# Reshaping an antibody interface on an HMA domain

A glutamate sits near the end of a helix in an HMA domain-containing protein from Verrucomicrobiaceae, offering its carboxylate to nearby hydrogen-bond donors. This protein is our target, and the binder is an antibody Fv that reaches the glutamate with a heavy-chain loop.

Target sequence: MIPGWYRLFLLLLGTLLLQACRSGPTEPEIPYPTGAQVLQADGMRCDRCERDIEATLMRLEGVEWTRAERELGQVAYTGTVRKEDVVIAIRELGYEVTE

Starting Fv: VH: EVQLLESGGGLVQPGGSLRLSCAASGFTISSNPMSWVRQAPGKGLEWVSAISRYAGIAYYADSVKGRFTISRDNSKNTLYLQMNSLRAEDTAVYYCVKGPIYPGSDTFEYSESWGRGTTVTVSS VL: QSVLTQPPSVSEAPGQRVTIACSGSSSNIEANDISWYQQLPGKAPTLLIYYDDERPSGVSDRFSGSKSGTSASLAISGLQSEDEADYYCAAYFVVYFSSVFGGGTKVTVL

Every structure and binding outcome described here is a computed prediction, not a measurement. Binder residues carry H: or L: for the heavy or light chain, and target residues have no prefix. Numbering runs sequentially along each chain and follows no antibody scheme.

At the start, CDR-H2 surrounds the glutamate, E92, while CDR-H3 meets the target loops carrying R45 and G94. The light chain lies along a helix bearing R48, R51, D52, A55 and R59. Each variant is built on the best design so far, the working design, and compared with it.

## The loops around E92, L93 and R59

The first variant combines H:Y54L and H:P103M. The tyrosine, in CDR-H2, rests against R91 and E92, and the proline, in CDR-H3, hydrogen-bonds to R45 through its backbone.

The predicted consequence for complex formation is a large gain, and this becomes the working design. H:L54 keeps the tyrosine's contacts, including a backbone hydrogen bond to E92. H:M103 gives up R45 and only grazes G94, while H:I101 now meets L93. That added nonpolar contact may help, but the gain cannot be assigned to either mutation alone.

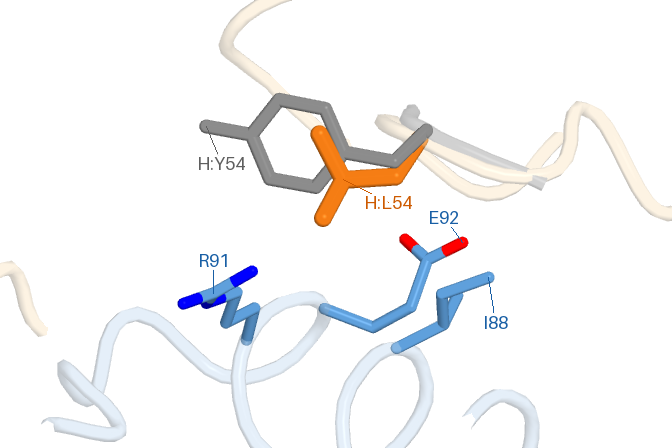
H:Y54L beside I88, R91 and E92, with the old side chain in gray, the new one in orange and target residues in blue. Here and below, any dashes link polar atoms that lie close in one sampled model; only those that persist from model to model count as bonds in the text.

Next come H:Y102P in CDR-H3 and L:V95A in CDR-L3. The tyrosine leans on the target's Y95, and the valine on A55 and R59.

Predicted binding after these mutations is improved, and both are carried forward. H:P102 sits against L93, which H:I101 releases, and L:A95 contacts R59 with a backbone hydrogen bond. H:Y59 also settles against R59, H:L54 reaches I88, and H:M103 reaches G43. Proline may steady its loop, while the small alanine may leave R59 more room.

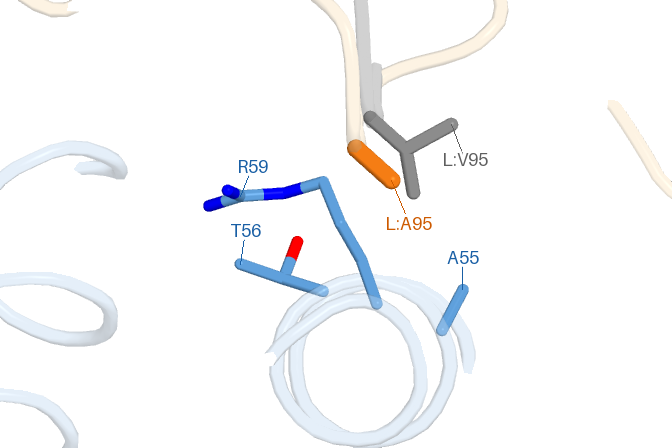
L:V95A with target residues A55, T56 and R59.

H:P102L and L:Y51G replace the proline on L93 and a CDR-L2 tyrosine that lies against R48.

The binder bearing them is predicted to engage the target less tightly than the working design does. H:L102 merely brushes L93, G94 and Y95, and L:G51 makes no lasting contact. H:M103 also loses a backbone-to-backbone hydrogen bond with L93. A looser CDR-H3 and an uncovered R48 are both plausible costs.

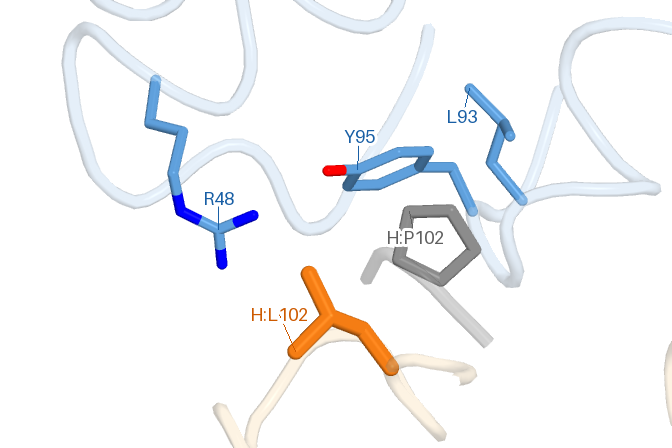
H:P102L near R48, L93 and Y95, with the old binder laid onto the new pose.

## CDR-L3 and CDR-H2 against the helices

L:A95I and L:Y96F alter neighbors in CDR-L3. Both old residues touch R59, and the alanine also bonds to it through the backbone.

Swapped into the working design, the pair impairs predicted binding. L:F96 still meets R59, and L:I95 touches A55 and R59 but lacks the backbone bond. H:Y59 loses its hold on R59 too. The bulkier isoleucine may displace the arginine from its polar partners, though the missing tyrosine hydroxyl could also matter.

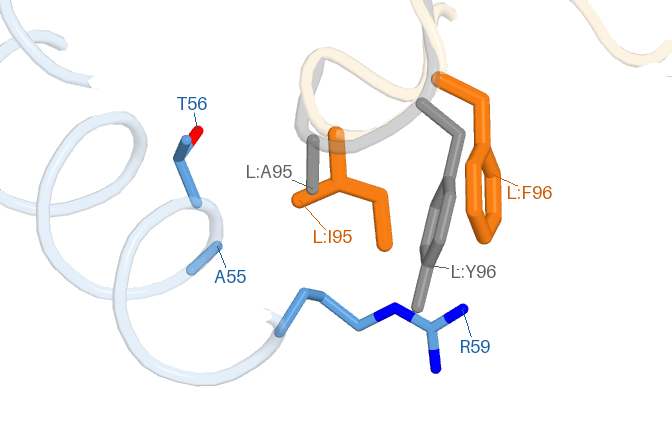
L:A95I and L:Y96F beside A55, T56 and R59.

Another variant joins H:A55H with L:V94R. The alanine's backbone hydrogen-bonds to E92, and the valine, in CDR-L3, nestles against D52 and L93.

This variant is predicted to bind far worse. No reliable arrangement of the complex emerges, so there are no new contacts to read. An arginine near D52 looks attractive by charge, but it may be too long and polar for a spot shared with L93. The histidine could also crowd E92.

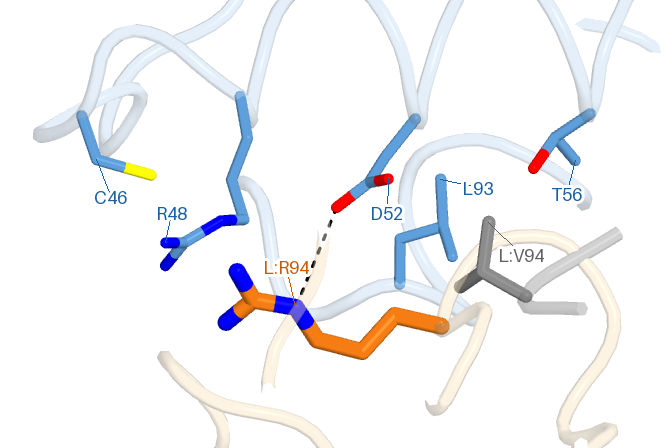
L:V94R with C46, R48, D52, T56 and L93 of the target.

H:R53W and H:P102W put tryptophan into CDR-H2 and CDR-H3. The arginine hydrogen-bonds to the backbone of R91 and E92, and the proline rests on L93.

The predicted call is worse. H:W53 keeps hydrogen bonds to E92 and lies against it, but drops R91. H:W102 only skims L93 and G94, and H:M103 loses its bond to L93 and its contacts with G43 and Y95. As with leucine at H:102, the larger side chain appears to unsettle the neighboring backbone.

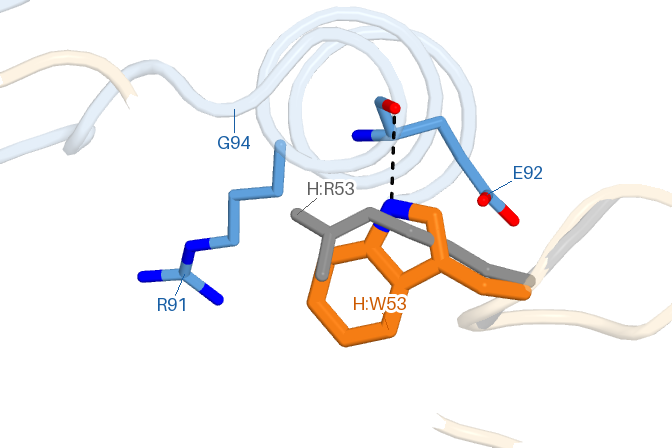
H:R53W beside R91, E92 and G94.

H:R53K and L:V94H change the same backbone-binding arginine along with the valine against D52 and L93.

For complex formation, the computed result is a large loss, and the binder cannot be placed with confidence. Lysine keeps the charge but lacks arginine's broad array of donors. Since the complex still forms in the model with tryptophan at H:53, suspicion falls more on the polar ring at L:94, although neither mutation is tested alone.

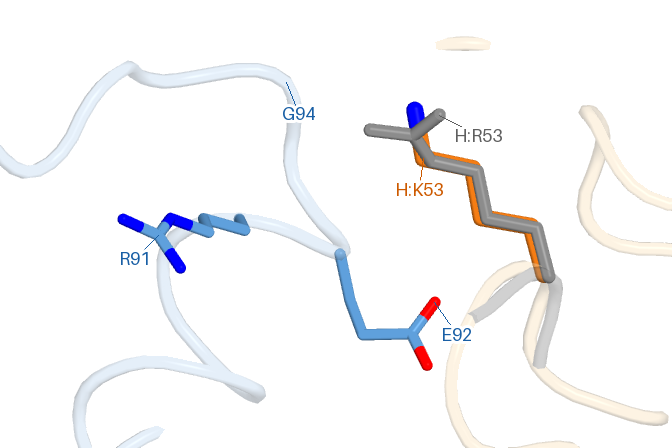
H:R53K with target residues R91, E92 and G94.

H:L54Y restores the starting tyrosine where leucine touches I88, R91 and E92. Alongside it, L:V94K replaces the valine that meets D52 and L93.

After these mutations, modelled binding is sharply reduced, with no dependable structure to inspect. Tyrosine at H:54 is compatible with a defined complex in the starting design, so the lysine is the likelier disruption. Its charge may be poorly accommodated beside L93.

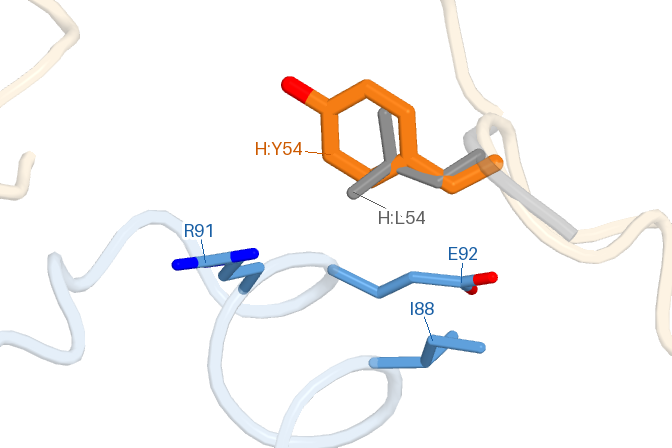
H:L54Y near I88, R91 and E92.

L:V94R now appears with L:A95W, changing both the valine on D52 and L93 and the alanine that holds R59.

This binder is expected to engage the target far less tightly than the working design does. Its position on the target is unresolved, so contacts cannot explain the result. A reasonable inference is that this stretch of CDR-L3 lies too close to the helix for such large side chains.

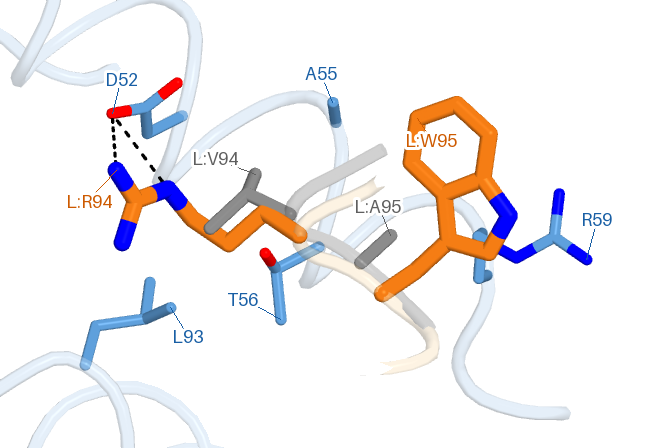
L:V94R and L:A95W with D52, A55, T56, R59 and L93.

## The light-chain loops and L93

L:A31P, in CDR-L1, is paired with L:A95T. Each alanine hydrogen-bonds through its backbone to a target arginine, R51 and R59 respectively.

Introduced into the working design, these mutations weaken predicted binding. L:P31 preserves the bond to R51. L:T95 touches A55, T56 and R59, yet both it and H:Y59 are left without a hydrogen bond to R59, and H:M103 slips from G43 and G94. The resemblance to isoleucine at L:95 suggests that extra surface there is a poor trade for those bonds.

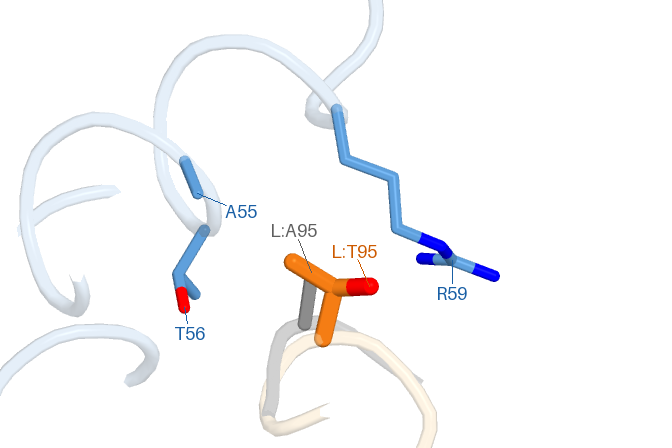
L:A95T beside A55, T56 and R59.

L:Y51D and L:V94G exchange the tyrosine against R48 for an acid and remove the side chain that meets D52 and L93.

The variant binds worse in the prediction. L:D51 forms no stable contact, despite the prospect of a salt bridge with R48, and L:G94 hardly reaches L93. The binder shifts, gaining CDR-H3 hydrogen bonds to L93 and G43 but losing some made by H:R53 and H:Y59. The valine may act as a spacer that sets the binder's position.

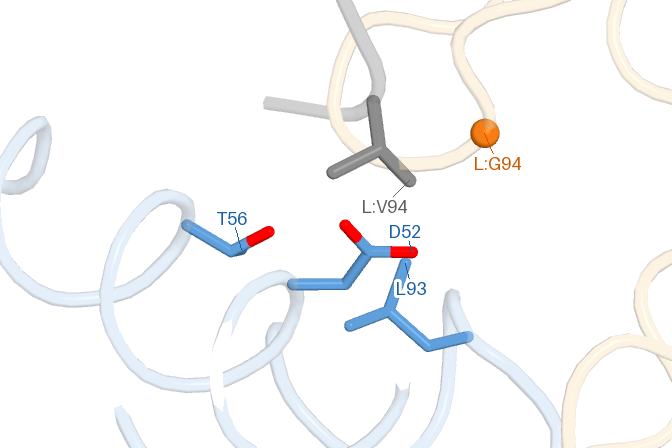
L:V94G with target residues D52, T56 and L93.

H:S52Y and L:F97S change a CDR-H2 serine that hydrogen-bonds to E92 and a CDR-L3 phenylalanine that covers L93.

Here the computed verdict is far worse. H:Y52 touches E92 without bonding to it, and L:S97 has no steady partner on the target. H:M103 also loses G43, Y95 and its backbone bond to L93. Removing a polar anchor and a hydrophobic contact together probably accounts for the drop, in unknown proportions.

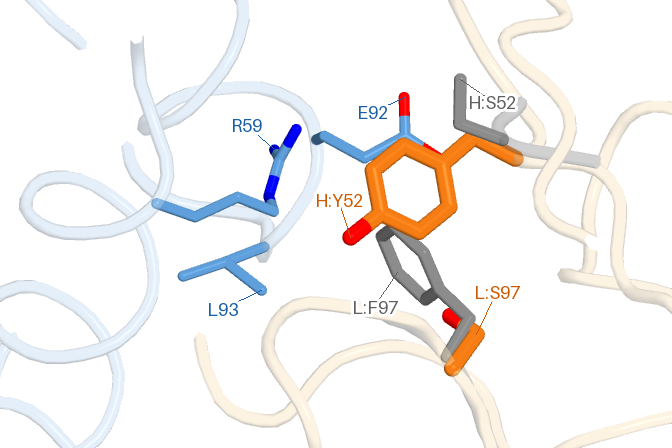
H:S52Y and L:F97S near R59, E92 and L93.

## The heavy-chain loops along R91 to Y95

H:L54I is combined with H:M103N. The leucine contacts I88, R91 and E92. The methionine lies against G43, G94 and Y95, with its backbone bonded to that of L93.

The predicted effect on complex formation is a gain, and both mutations enter the working design. H:I54 retains R91 and E92 but not I88. H:N103 leaves G43, keeps the other contacts and adds a hydrogen bond to the backbone of G94. Elsewhere, L:A31 loses its bond to R51. A short amide plausibly suits the exposed backbone of a glycine, though the isoleucine may share the credit.

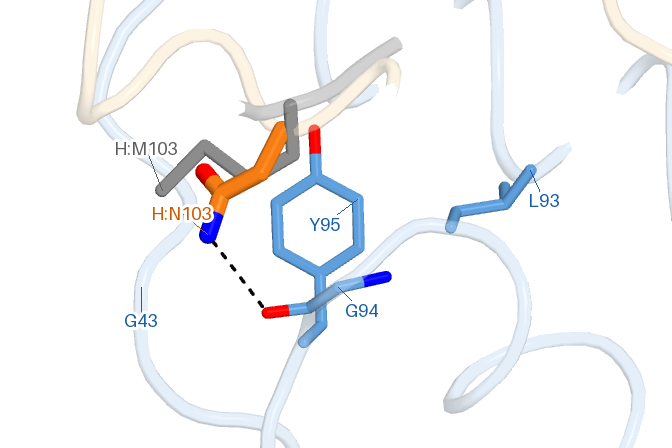
H:M103N among G43, L93, G94 and Y95, with the old binder laid onto the new pose.

H:I54F and H:P102V replace the new isoleucine on R91 and E92 and the proline on L93.

Binding after this pair is predicted to fall steeply. H:F54 has the same partners as isoleucine, so its contacts offer no explanation. H:V102 makes only glancing contact with D52 and L93, and L:F97 comes away from L93. Poorer burial of that target leucine is a likely contributor.

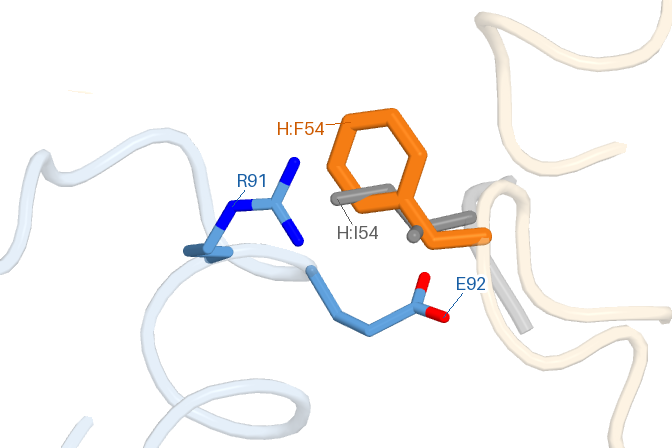
H:I54F beside R91 and E92.

H:S52T adds a methyl group to the serine bonded to E92. Its companion, H:G104P, replaces a CDR-H3 glycine in faint contact with C46, C49 and Y95.

The resulting binder is modelled to engage the target about as tightly as the working design, which stays unchanged. H:T52 keeps the E92 bond, consistent with its retained hydroxyl. The backbone of H:P104 bonds to R45, while H:N103 trades its G94 bond for bonds to G43 and R45. These gains and losses may simply cancel.

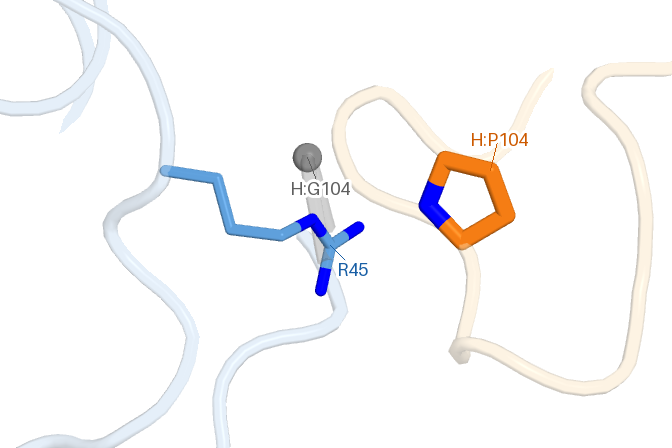
H:G104P near R45, with the old binder laid onto the new pose.

H:P102S and L:F97D place polar side chains where proline and phenylalanine both press against L93.

In the working design, this exchange impairs computed binding. H:S102 scarcely meets L93, and L:D97 makes no persistent contact. A new salt bridge between H:D106 and R45 apparently cannot make up for the lost nonpolar cover.

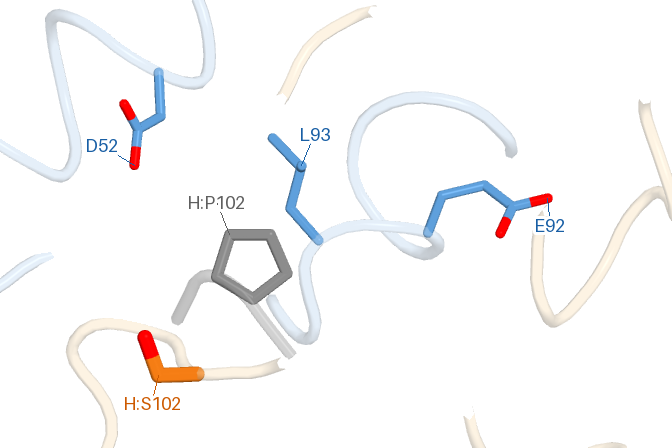
H:P102S with target residues D52, E92 and L93.

## The charged helix from R48 to R59

H:G104S changes the glycine that grazes C46, C49 and Y95. With it comes L:D33F, at a CDR-L1 aspartate that forms salt bridges with R48 and R51 but sits near the like-charged D52.

This variant is predicted to bind worse. L:F33 still touches R48 but cannot form salt bridges, and H:S104 has no steady contact. L:Y51 loses R48, and L:A95 rests on A55 instead of R59. The aspartate's attraction to the arginines probably outweighs its repulsion from D52.

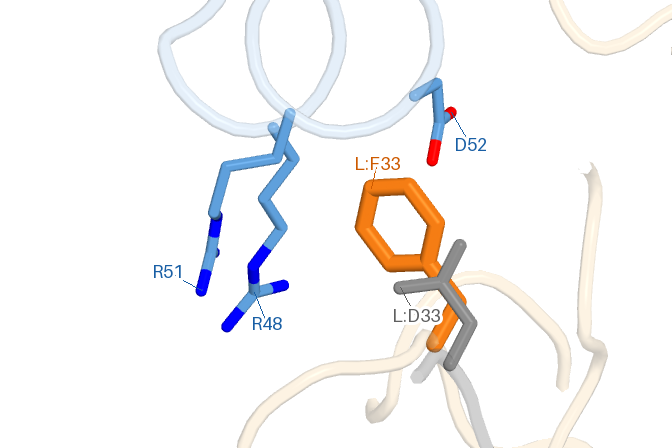
L:D33F beside R48, R51 and D52.

H:I54K and L:A95Y replace the isoleucine against R91 and E92 and the alanine bonded to R59.

The call from the prediction is worse. H:K54 keeps only its backbone bond to E92, with no salt bridge, and H:R53 loses its bond to the backbone of E92. L:Y95 spreads over A55, T56 and R59 without the backbone bond, and L:Y96 leaves R59. New contacts from H:A55 and L:F97 to E92 seem too little to compensate.

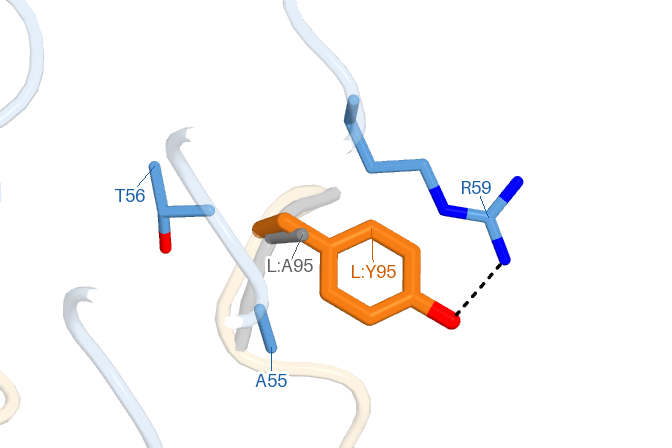
L:A95Y with A55, T56 and R59 of the target.

## The interface as a whole

The best design carries H:Y54I, H:Y102P, H:P103N and L:V95A relative to the start. It is predicted to bind far better than the starting Fv, and its interface is modelled with confidence.

Final Fv: VH: EVQLLESGGGLVQPGGSLRLSCAASGFTISSNPMSWVRQAPGKGLEWVSAISRIAGIAYYADSVKGRFTISRDNSKNTLYLQMNSLRAEDTAVYYCVKGPIPNGSDTFEYSESWGRGTTVTVSS VL: QSVLTQPPSVSEAPGQRVTIACSGSSSNIEANDISWYQQLPGKAPTLLIYYDDERPSGVSDRFSGSKSGTSASLAISGLQSEDEADYYCAAYFVAYFSSVFGGGTKVTVL

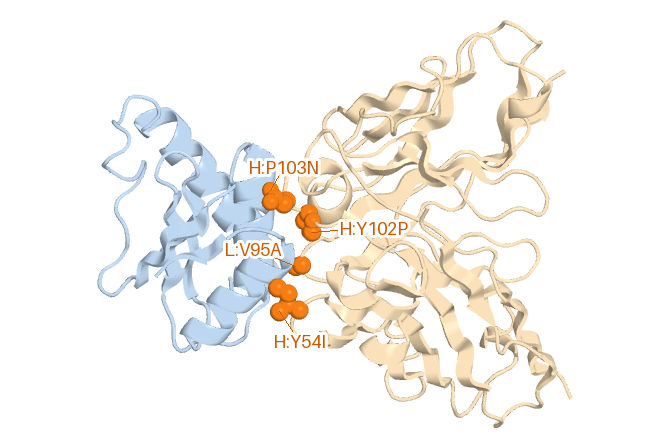
The final complex, with the target in pale blue, the binder in pale orange and side chains that differ from the start as orange spheres.

Because the mutations come in pairs, preferences at single positions are inferences. Around E92, the predictions favor a hydrogen-bonding cradle: a small hydroxyl side chain at H:52, arginine at H:53, and the backbone of H:53 to H:55. An aliphatic residue, isoleucine or leucine, suits H:54.

Around L93, they favor snug nonpolar cover from H:P102, L:V94 and L:F97, with asparagine at H:103 bonding to the adjoining target backbone. Along the charged helix, they favor L:D33 for R48 and R51, L:Y51 against R48, and a small alanine at L:95 that holds R59 together with H:Y59 and L:Y96.

The predictions argue most consistently against large basic or polar residues at L:94, added bulk at L:95 and replacement of the proline at H:102. They also disfavor polar residues at L:97 and loss of the L:33 charge. On this target, a larger side chain or a nearby opposite charge is generally a weaker guide to predicted binding than keeping L93 covered and the hydrogen bonds to E92 and R59 intact.